# Shaping a nanobody to an oxidoreductase domain

Our target is a Spirochaetota protein containing a pyruvate/ketoisovalerate oxidoreductase catalytic domain: MESKSVVLCGVGGQGIILASEIISEALFRHGYDVKKNEIHGMSQRGGSVLSFIRFGDKVYSPVVKLGEADIVMGFEELEMLRNVHYLKKDGHAVTTDIKIDPVPVILGSAEYPRDIPATLKKYTKNLCVLDIENALRAIGNVKAINVLVIGYLSHLLPEVKELTWKDAISEMVKPEFREMNLKAFDFGKQLACEFNPQ

Our starting binder is a nanobody: EVQLVESGGGLVQPGGSLRLSCAASGGISINFHLGWFRQAPGKEREFVAAIHMFFGNPAYADSVKGRFTISADNSKNTAYLQMNSLKPEDTAVYYCAKVSHSGIDDWGQGTLVTVSS

Folding the sequences together gives this model.
């Protein structure tokens, strides 16, 4: 069985490492061989975070080359744009619409790109932009947004059963936040892609 | 439109501390940033610090790193600027601002900070 890969990207404080651990745990519990690697940027915007997950019946290397990823998940819109080049042709791009301004944008020496979804369409026909403003009203806590995005991801990995995802979430999050995160997963799983251009 | 009210300015000796507050009212979104800028007499307004109201991720001008700390309290829609180890060159009118992706959307009225013996 050919291996698949998922790339996660965003900014420190968005729970990307925990999201990567949950995804890897769910894939492992499903029965895949899983390898992952993480890159932490100390760059201009408070630490870009990039995580790579490869999985399949057998995985020999954690390395994901440019243009090889089956799925790229963006937790911040500009980081999604910066990393969409990992996506293979017709791979799945999933991004939140969260914008966290880097210092050059705050200082006025650069502009935050306009209409990032339109630019992302040039890389794939399979784009989903998650409406986080609406989602936040439903789940009430920004710290569960990462698990909400995993809820949507579950549609792209249908071989992994819902219970497997929920067991991984329950294991990896603190007990006092378990119920909130399971609700966030359910909300994310039921999201229609409200902005799916082309 | 967001309306911004600063408070906490005053006169302080070199080496002292002040805490500025900026209370925001009106439309708040997930992408909401508050920032502090300052303008000394005869100088251009300059950036001091900014924070994303939901995700934190503070940013600072080099001149204040290690001395100033920005924080946010979402329950009050308020950003705070803790200013420690104040120097005479920190004397300025401090303005709160709503920072967007295309620049500054709204300014507060300003609060005067004077650092003098």
């Amino acid at each position: 069985m050919e291996s698949k890969s998922v790339v996660l990207c965003g900014v420190g404080g968005q729970g990307i490492i925990l999201a990567s651990e949950i995804i890897s745990e769910a894939l492992f519990r499903h029965g895949y061989d899983v390898k992952k690697n993480e890159i932490h940027g100390m760059s201009q915007r408070g630490g870009s975070v990039l995580s790579f997950i490869r999985f399949g019946d057998k995985v020999y290397s954690p390395v994901v080359k440019l243009g090889e990823a089956d799925i790229v998940m963006g937790f911040e819109e500009l980081e999604m744009l910066r990393n969409v080049h990992y996506l293979k042709k017709d791979g799945h791009a999933v991004t939140t619409d969260i914008k966290i301004d880097p210092v050059p944008v705050i200082l006025g020496s650069a502009e935050y790109p306009r209409d990032i979804p339109a630019t992302l369409k040039k890389y794939t026909k399979n784009l989903c932009v998650l409406d986080i403003e609406n989602a936040l009203r439903a789940i009430g806590n920004v710290k569960a947004i990462n698990v909400l995005v995993i809820g949507y991801l579950s549609h792209l990995l249908p071989e992994v059963k819902e219970l497997t995802w929920k067991d991984a979430i329950s294991e990896m999050v603190k007990p006092e936040f378990r119920e909130m995160n399971l609700k966030a997963f359910d909300f994310g799983k039921q999201l229609a892609c409200e902005f799916n251009p082309q | 439109e967001v309306q911004l009210v600063e408070s906490g300015g005053g006169l302080v000796q070199p080496g002292g501390s002040l805490r500025l507050s900026c209370a925001a009212s009106g439309g708040i979104s997930i992408n909401f940033h508050l920032g502090w800028f300052r303008q000394a007499p005869g100088k251009e307004r300059e950036f001091v610090a900014a924070i994303h109201m939901f995700f934190g991720n503070p940013a600072y001008a080099d001149s204040v790193k290690g001395r100033f700390t920005i924080s946010a309290d979402n329950s009050k829609n308020t950003a705070y600027l803790q200013m420690n180890s104040l120097k005479p060159e920190d004397t300025a009118v401090y303005y709160c601002a709503k920072v967007s992706h295309s620049g500054i959307d709204d300014w507060g009225q300003g609060t005067l900070v004077t650092v003098s013996s």

Let's look at the site, numbering each chain sequentially. A target loop runs from D97 to D101 and leads into a helix bearing V103, I106 and L107. The target also offers helical E133, L136 and V142, and a loop at G12 to Q14.

Every structure and outcome here is computed, and none is confirmed by experiment. Each variant is made from the best design so far, the incumbent. Substitutions always belong to the binder.

## 1. F54->Q and F55->L

In CDR2, F54 rests on target L136 and V142, and F55 on target I98, I100 and V142. The predicted effect on binding is strongly unfavorable, and the incumbent stays. No reliable pose emerges. Losing both rings probably leaves this hydrophobic patch poorly covered.

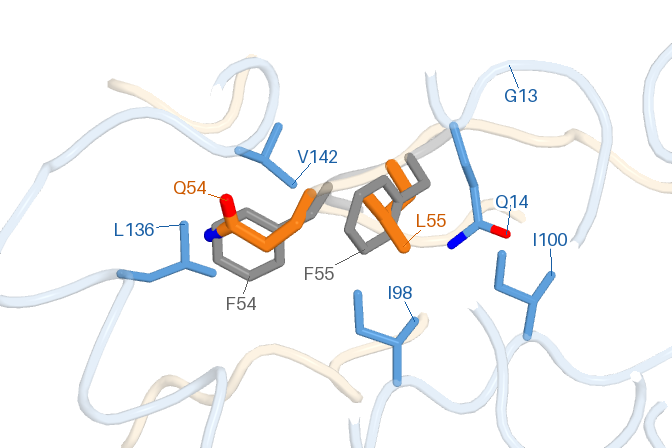
F54->Q and F55->L by target I98, I100, L136 and V142, with old side chains gray, new ones orange and target residues blue. In every panel, a dashed line is a polar contact in that particular model; a bond that most other predictions lack is treated as absent in the text.

## 2. S29->A and N31->S

In CDR1, S29 grazes target E133, while N31 lies against target K99 and hydrogen-bonds to its backbone. For this target, the pair is predicted to be unfavorable, so we drop it. The binding mode becomes uncertain. Serine may be too short to replace asparagine's bond.

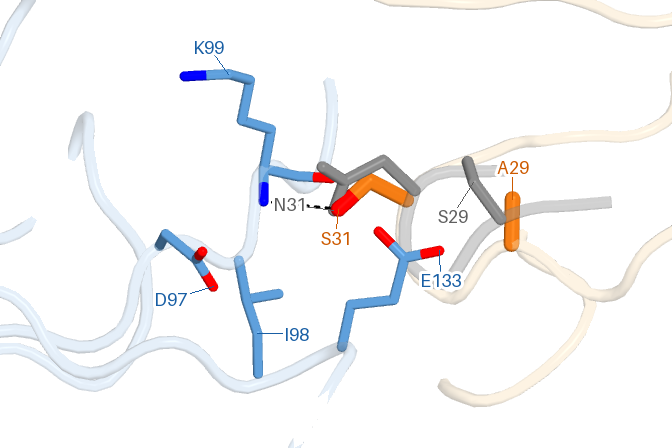
S29->A and N31->S near target D97, K99 and E133.

## 3. S100->I and D105->G

In CDR3, S100 brushes target D101, and D105 has no lasting contact. Put simply, the pair is predicted to make the binder stick more tightly, and we keep both. Neither position gains contacts, but N31 and N57 add hydrogen bonds to the backbone of target D97 and D101, respectively. The benefit may be indirect.

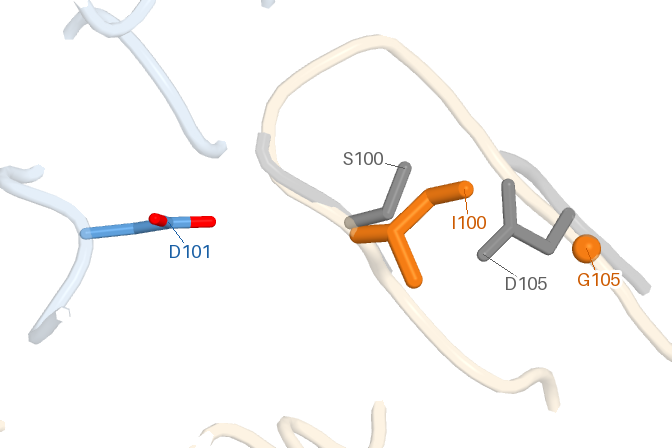
S100->I and D105->G near target D101.

## 4. H101->T and G103->R

H101 lies against target K99 and Y112 and hydrogen-bonds to target D101; G103 has no stable partner. Set against the incumbent, this variant is a roughly equivalent binder in the prediction, and is not adopted. Threonine preserves the packing and bonds to target D101 through its backbone, so the ring seems dispensable. Arginine finds no partner.

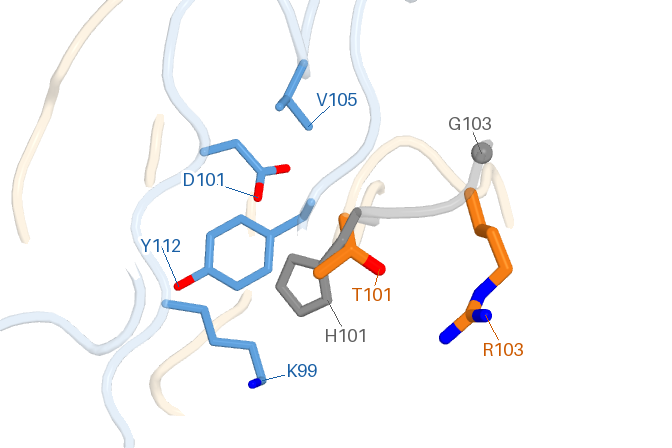
H101->T and G103->R by target K99, D101 and Y112.

## 5. N31->Y and F54->Y

N31 bonds to the backbone of target D97 and K99, and F54 touches target V142. The computed effect is strongly unfavorable, and we discard both. Y54 holds its contact. Y31 bonds to target D97 and reaches E133, but neither it nor binder H52 now bonds to the target's K99 backbone, a plausible cost.

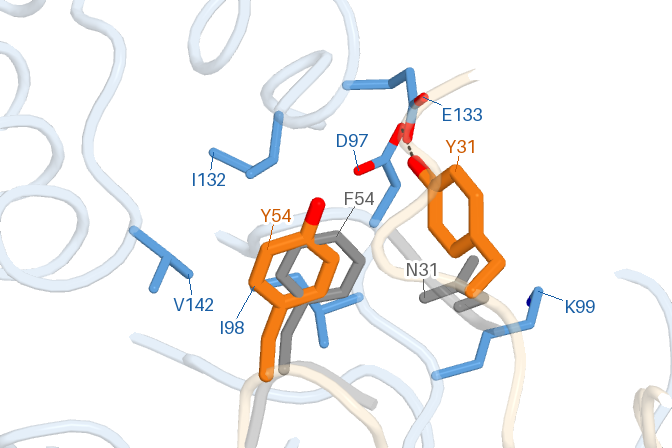
N31->Y and F54->Y among target D97, K99, E133 and V142.

## 6. I30->F, N31->D and H52->D

I30 sits against target E133 and L136, while N31 and H52 both bond to the backbone of target K99. The prediction is much less favorable, with no dependable pose, so the incumbent stands. Aspartate cannot donate a side-chain hydrogen bond to a backbone carbonyl, which may matter, as may phenylalanine's bulk.

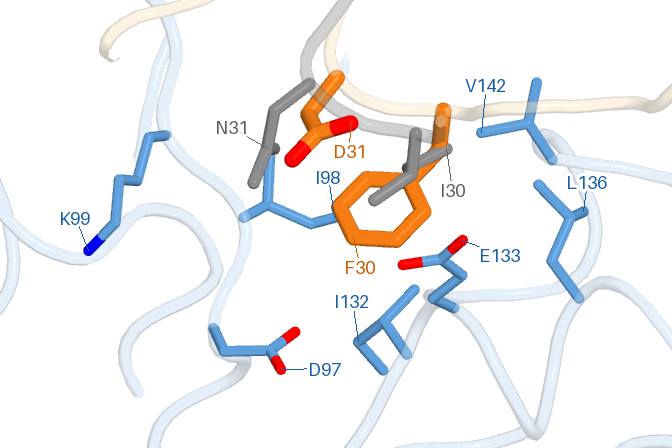
I30->F and N31->D by target D97, K99, E133 and L136.

## 7. F55->H and I100->T

F55 nestles among target Q14, I98, I100 and V142; the binder's own I100 only skims target D101. In short, we expect this binder to stick far less tightly, and leave it behind. It cannot be placed with confidence. A smaller, more polar ring may suit the largely hydrophobic pocket poorly.

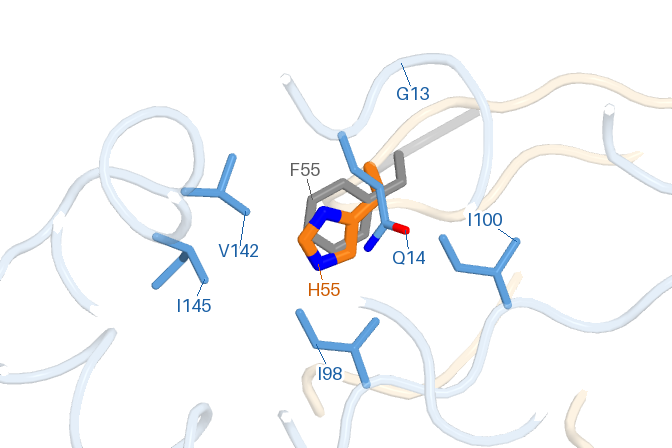
F55->H among target Q14, I98, I100 and V142.

## 8. I30->H and A59->N

I30 contacts target E133 and L136, and A59, in CDR2, meets target V103 and I106. Against the incumbent, this is a much weaker predicted binder, and we reject it. No convincing pose appears. Both substitutions bring polar groups to hydrophobic partners, so either could be responsible.

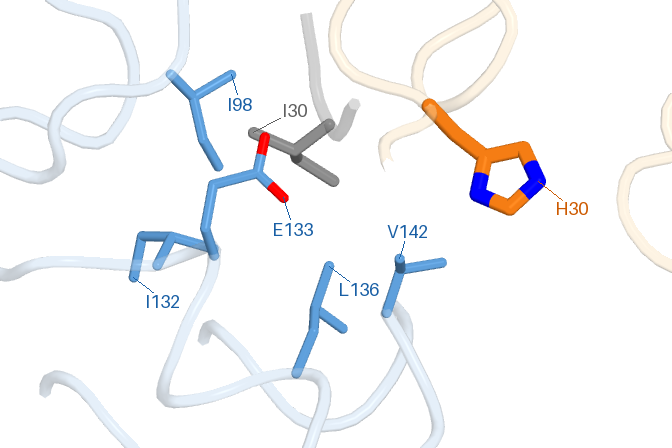
I30->H, superimposed on the incumbent's pose, by target I132, E133 and L136.

## 9. H33->N and A59->F

H33, in CDR1, lies on target I100 and D101 and bonds to the latter's backbone. A59 faces target V103 and I106. The modelled effect on binding is unfavorable, and neither is kept. F59 reaches target R45, V103 and L107, but N33 hardly meets D101. Binder H52 and N57 also lose bonds to that loop, which the new packing apparently cannot offset.

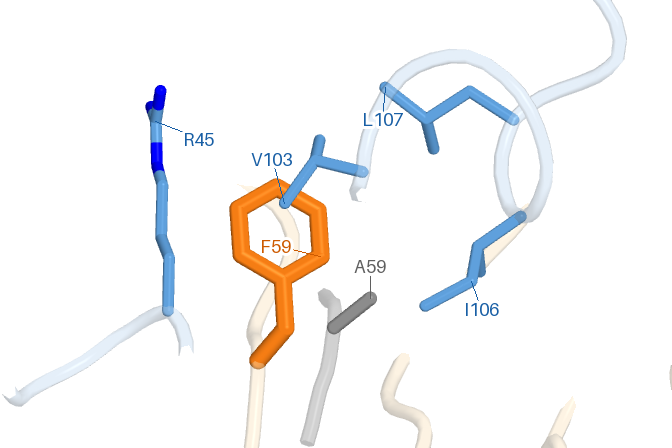
A59->F by target R45, V103, I106 and L107.

## 10. S29->T, S102->G and G103->R

S29 lightly touches target E133; S102 and G103 have no persistent contacts. For this target, the combination is predicted to be favorable, and becomes the incumbent. G102 forms a backbone-to-backbone hydrogen bond with target V105, while T29 and R103 add no contacts. Glycine's flexibility may let CDR3 settle closer, though it isn't tested alone.

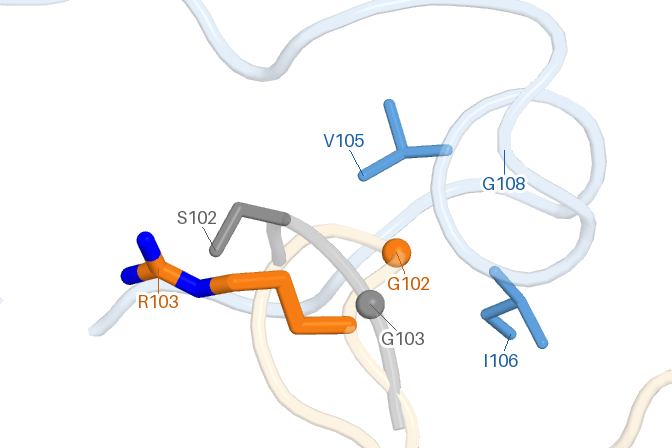
S102->G and G103->R by target V105 and I106, with the previous binder superimposed on the new pose.

## 11. F55->Y and H101->T

F55 occupies the pocket of target Q14, I98, I100 and V142, and H101 engages target K99, D101 and Y112. Simply put, the predicted grip tightens, and both go forward. Packing partners stay the same, binder G102 gains a backbone bond to target D101, and binder R103 approaches the like-charged target R114. Since H101->T appeared in a neutral variant earlier, tyrosine may be contributing, but the background has changed too.

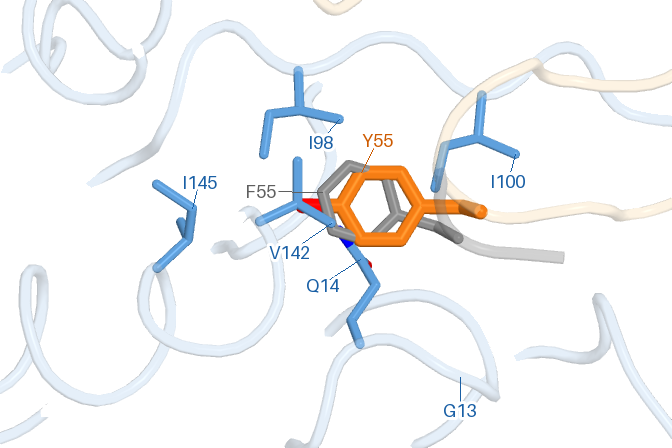
F55->Y among target Q14, I98, I100 and V142.

## 12. H52->Q and P58->T

In CDR2, H52 rests on target I100 and bonds to the K99 backbone; P58 grazes target V103. This variant is predicted to bind more strongly than the incumbent, and replaces it. Both positions retain their contacts, while binder I30 gains target I98 and V142, and binder A50 meets target I106. Perhaps the loops seat more snugly.

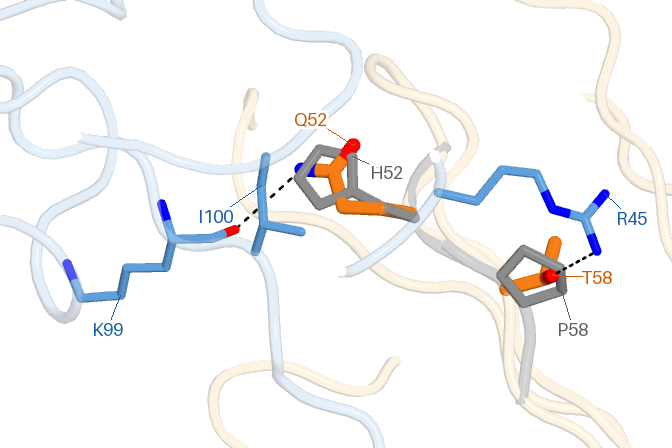
H52->Q and P58->T by target R45, K99 and I100.

## 13. I28->T, A50->S and Y55->F

I28, in CDR1, skims target E133, A50 leans on target I106, and Y55 fills its pocket. The predicted effect is unfavorable, so the incumbent remains. S50 makes only glancing contact with I106, F55 loses target Q14, and binder Q52 loses its bond to the target's K99 backbone. Adding a hydroxyl by the hydrophobic helix and removing one near glutamine could each hurt.

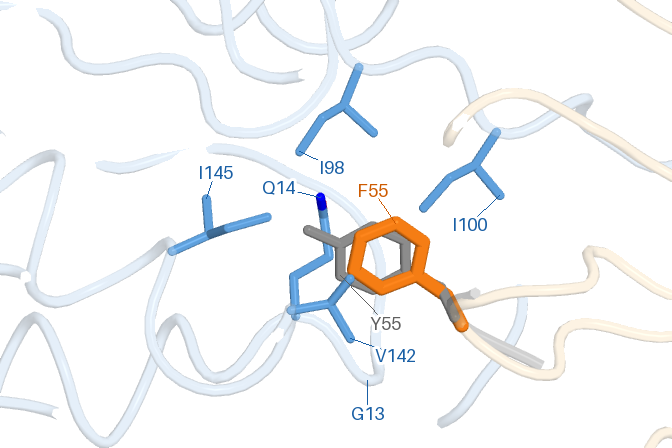
Y55->F among target Q14, I98, I100 and V142.

## 14. N31->Y and I100->W

N31 bonds to the backbone of target D97 and K99, and binder I100 brushes target D101. The pair is computed to be highly unfavorable, and is set aside. W100 reaches target K99, and Y31 bonds to D97 and E133. Yet the K99 bond disappears again, and binder I30 and H33 lose their hydrogen bonds. The bulky rings probably displace CDR1.

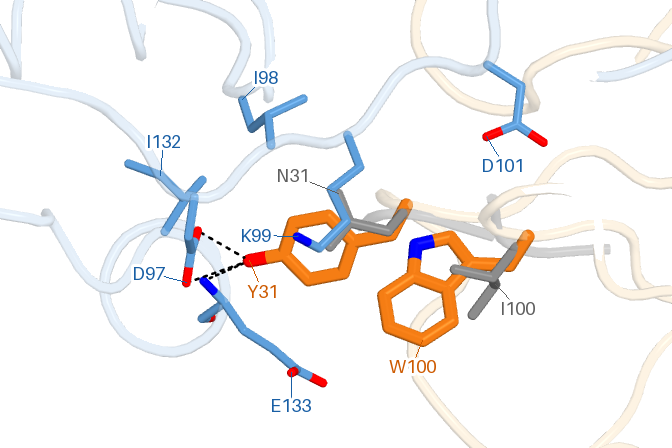
N31->Y and I100->W by target D97, K99, D101 and E133.

## 15. T29->K and Q52->I

T29 just touches target E133; Q52 contacts target I100 and bonds to the K99 backbone. In plain terms, the modelled grip is far looser, and we keep neither. No trustworthy pose results. Branched, nonpolar isoleucine may fit badly beside the target's backbone, although lysine could share the blame.

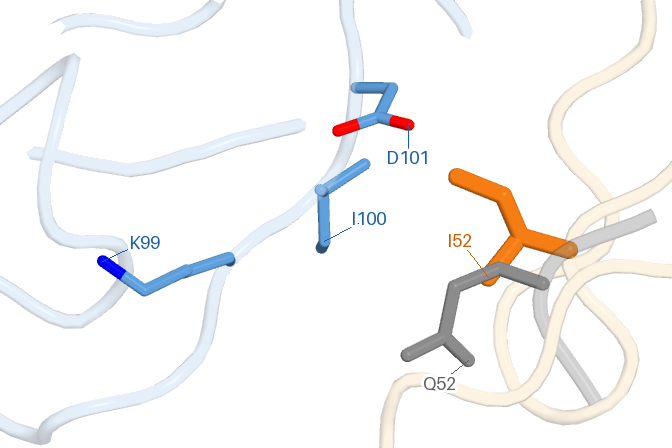
Q52->I by target K99, I100 and D101.

## 16. H33->F, Y55->F and N57->G

H33 bonds to the backbone of target D101, Y55 sits in its pocket, and N57, in CDR2, bonds to the backbone of target G12 and R45. Beside the incumbent, this is a far weaker predicted binder, and is dropped. F33 gains target I106 and F55 trades V142 for G13, but the bonds from positions 33 and 57 vanish. Extra hydrophobic contact seems a poor replacement.

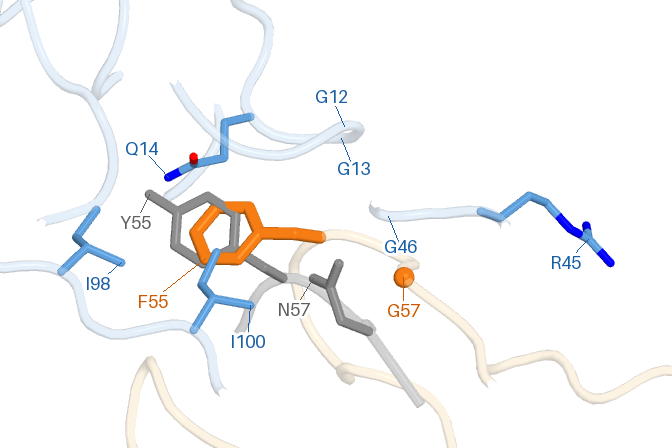
Y55->F and N57->G by target G12, Q14, R45 and I100.

## 17. N31->A and Y55->D

N31 grips the target's D97 to K99 stretch, and Y55 touches target Q14, I98, I100 and V142. The computed effect is severely unfavorable, with no credible pose, and the incumbent holds. Alanine removes the hydrogen-bonding amide, and aspartate would put charge in a greasy pocket; both are likely costs.

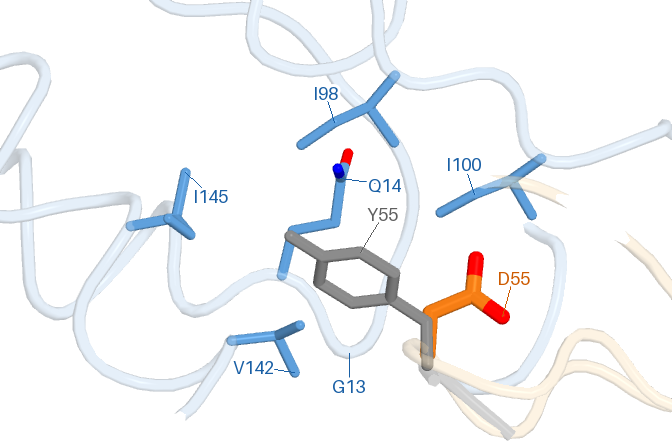
Y55->D, superimposed on the incumbent's pose, among target Q14, I98, I100 and V142.

## 18. M53->W and V99->I

M53, in CDR2, has no consistent target contact, and V99, in CDR3, grazes target D101. The prediction for this pair is favorable, and we adopt both. Binder I99 now lies against target I106, plausibly thanks to its extra carbon. W53 stays clear of the target, so any role is indirect. The gain comes despite binder Q52 losing its hydrogen bond.

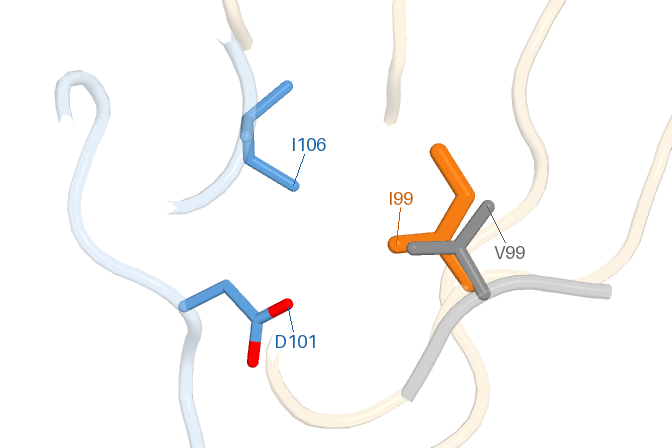
V99->I by target D101 and I106.

## What this target wants

Variant 18 is the best overall, with a confidently modelled interface and much stronger predicted binding than the start: EVQLVESGGGLVQPGGSLRLSCAASGGITINFHLGWFRQAPGKEREFVAAIQWFYGNTAYADSVKGRFTISADNSKNTAYLQMNSLKPEDTAVYYCAKIITGRIGDWGQGTLVTVSS

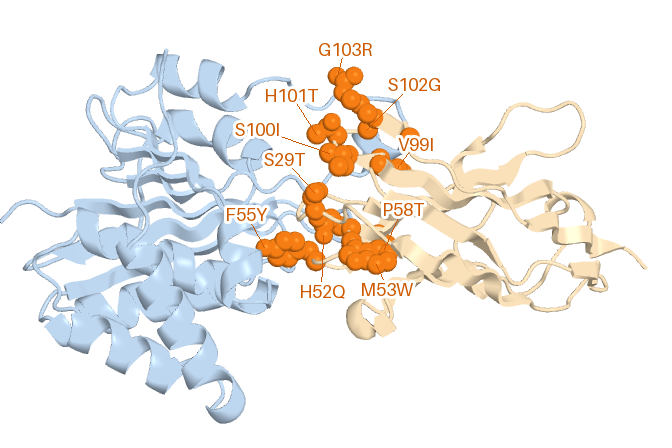
The final complex, with the target pale blue, the binder pale orange and side chains that differ from the start as orange spheres.

Because substitutions come in groups, these lessons are inferences. The predictions favor hydrophobic cover in two places. Around target I98, I100, L136 and V142, the binder uses I30, F54 and a large aromatic at 55, preferably tyrosine. Along target V103, I106 and L107, it uses framework F47, small A50 and A59, and I99.

They also favor compact polar side chains that recognize the target's backbone: binder N31 for K99, H33 for D101 and N57 for G12. Glutamine suits binder position 52, against target I100, while binder T101 and G102 offer their own backbone to target D101.

What the predictions discourage is shrinking or charging binder position 55, putting polar groups against the hydrophobic helix, and giving up those backbone-binding side chains for bulk. Above all, keep N31: every variant that replaces it is predicted to bind more weakly.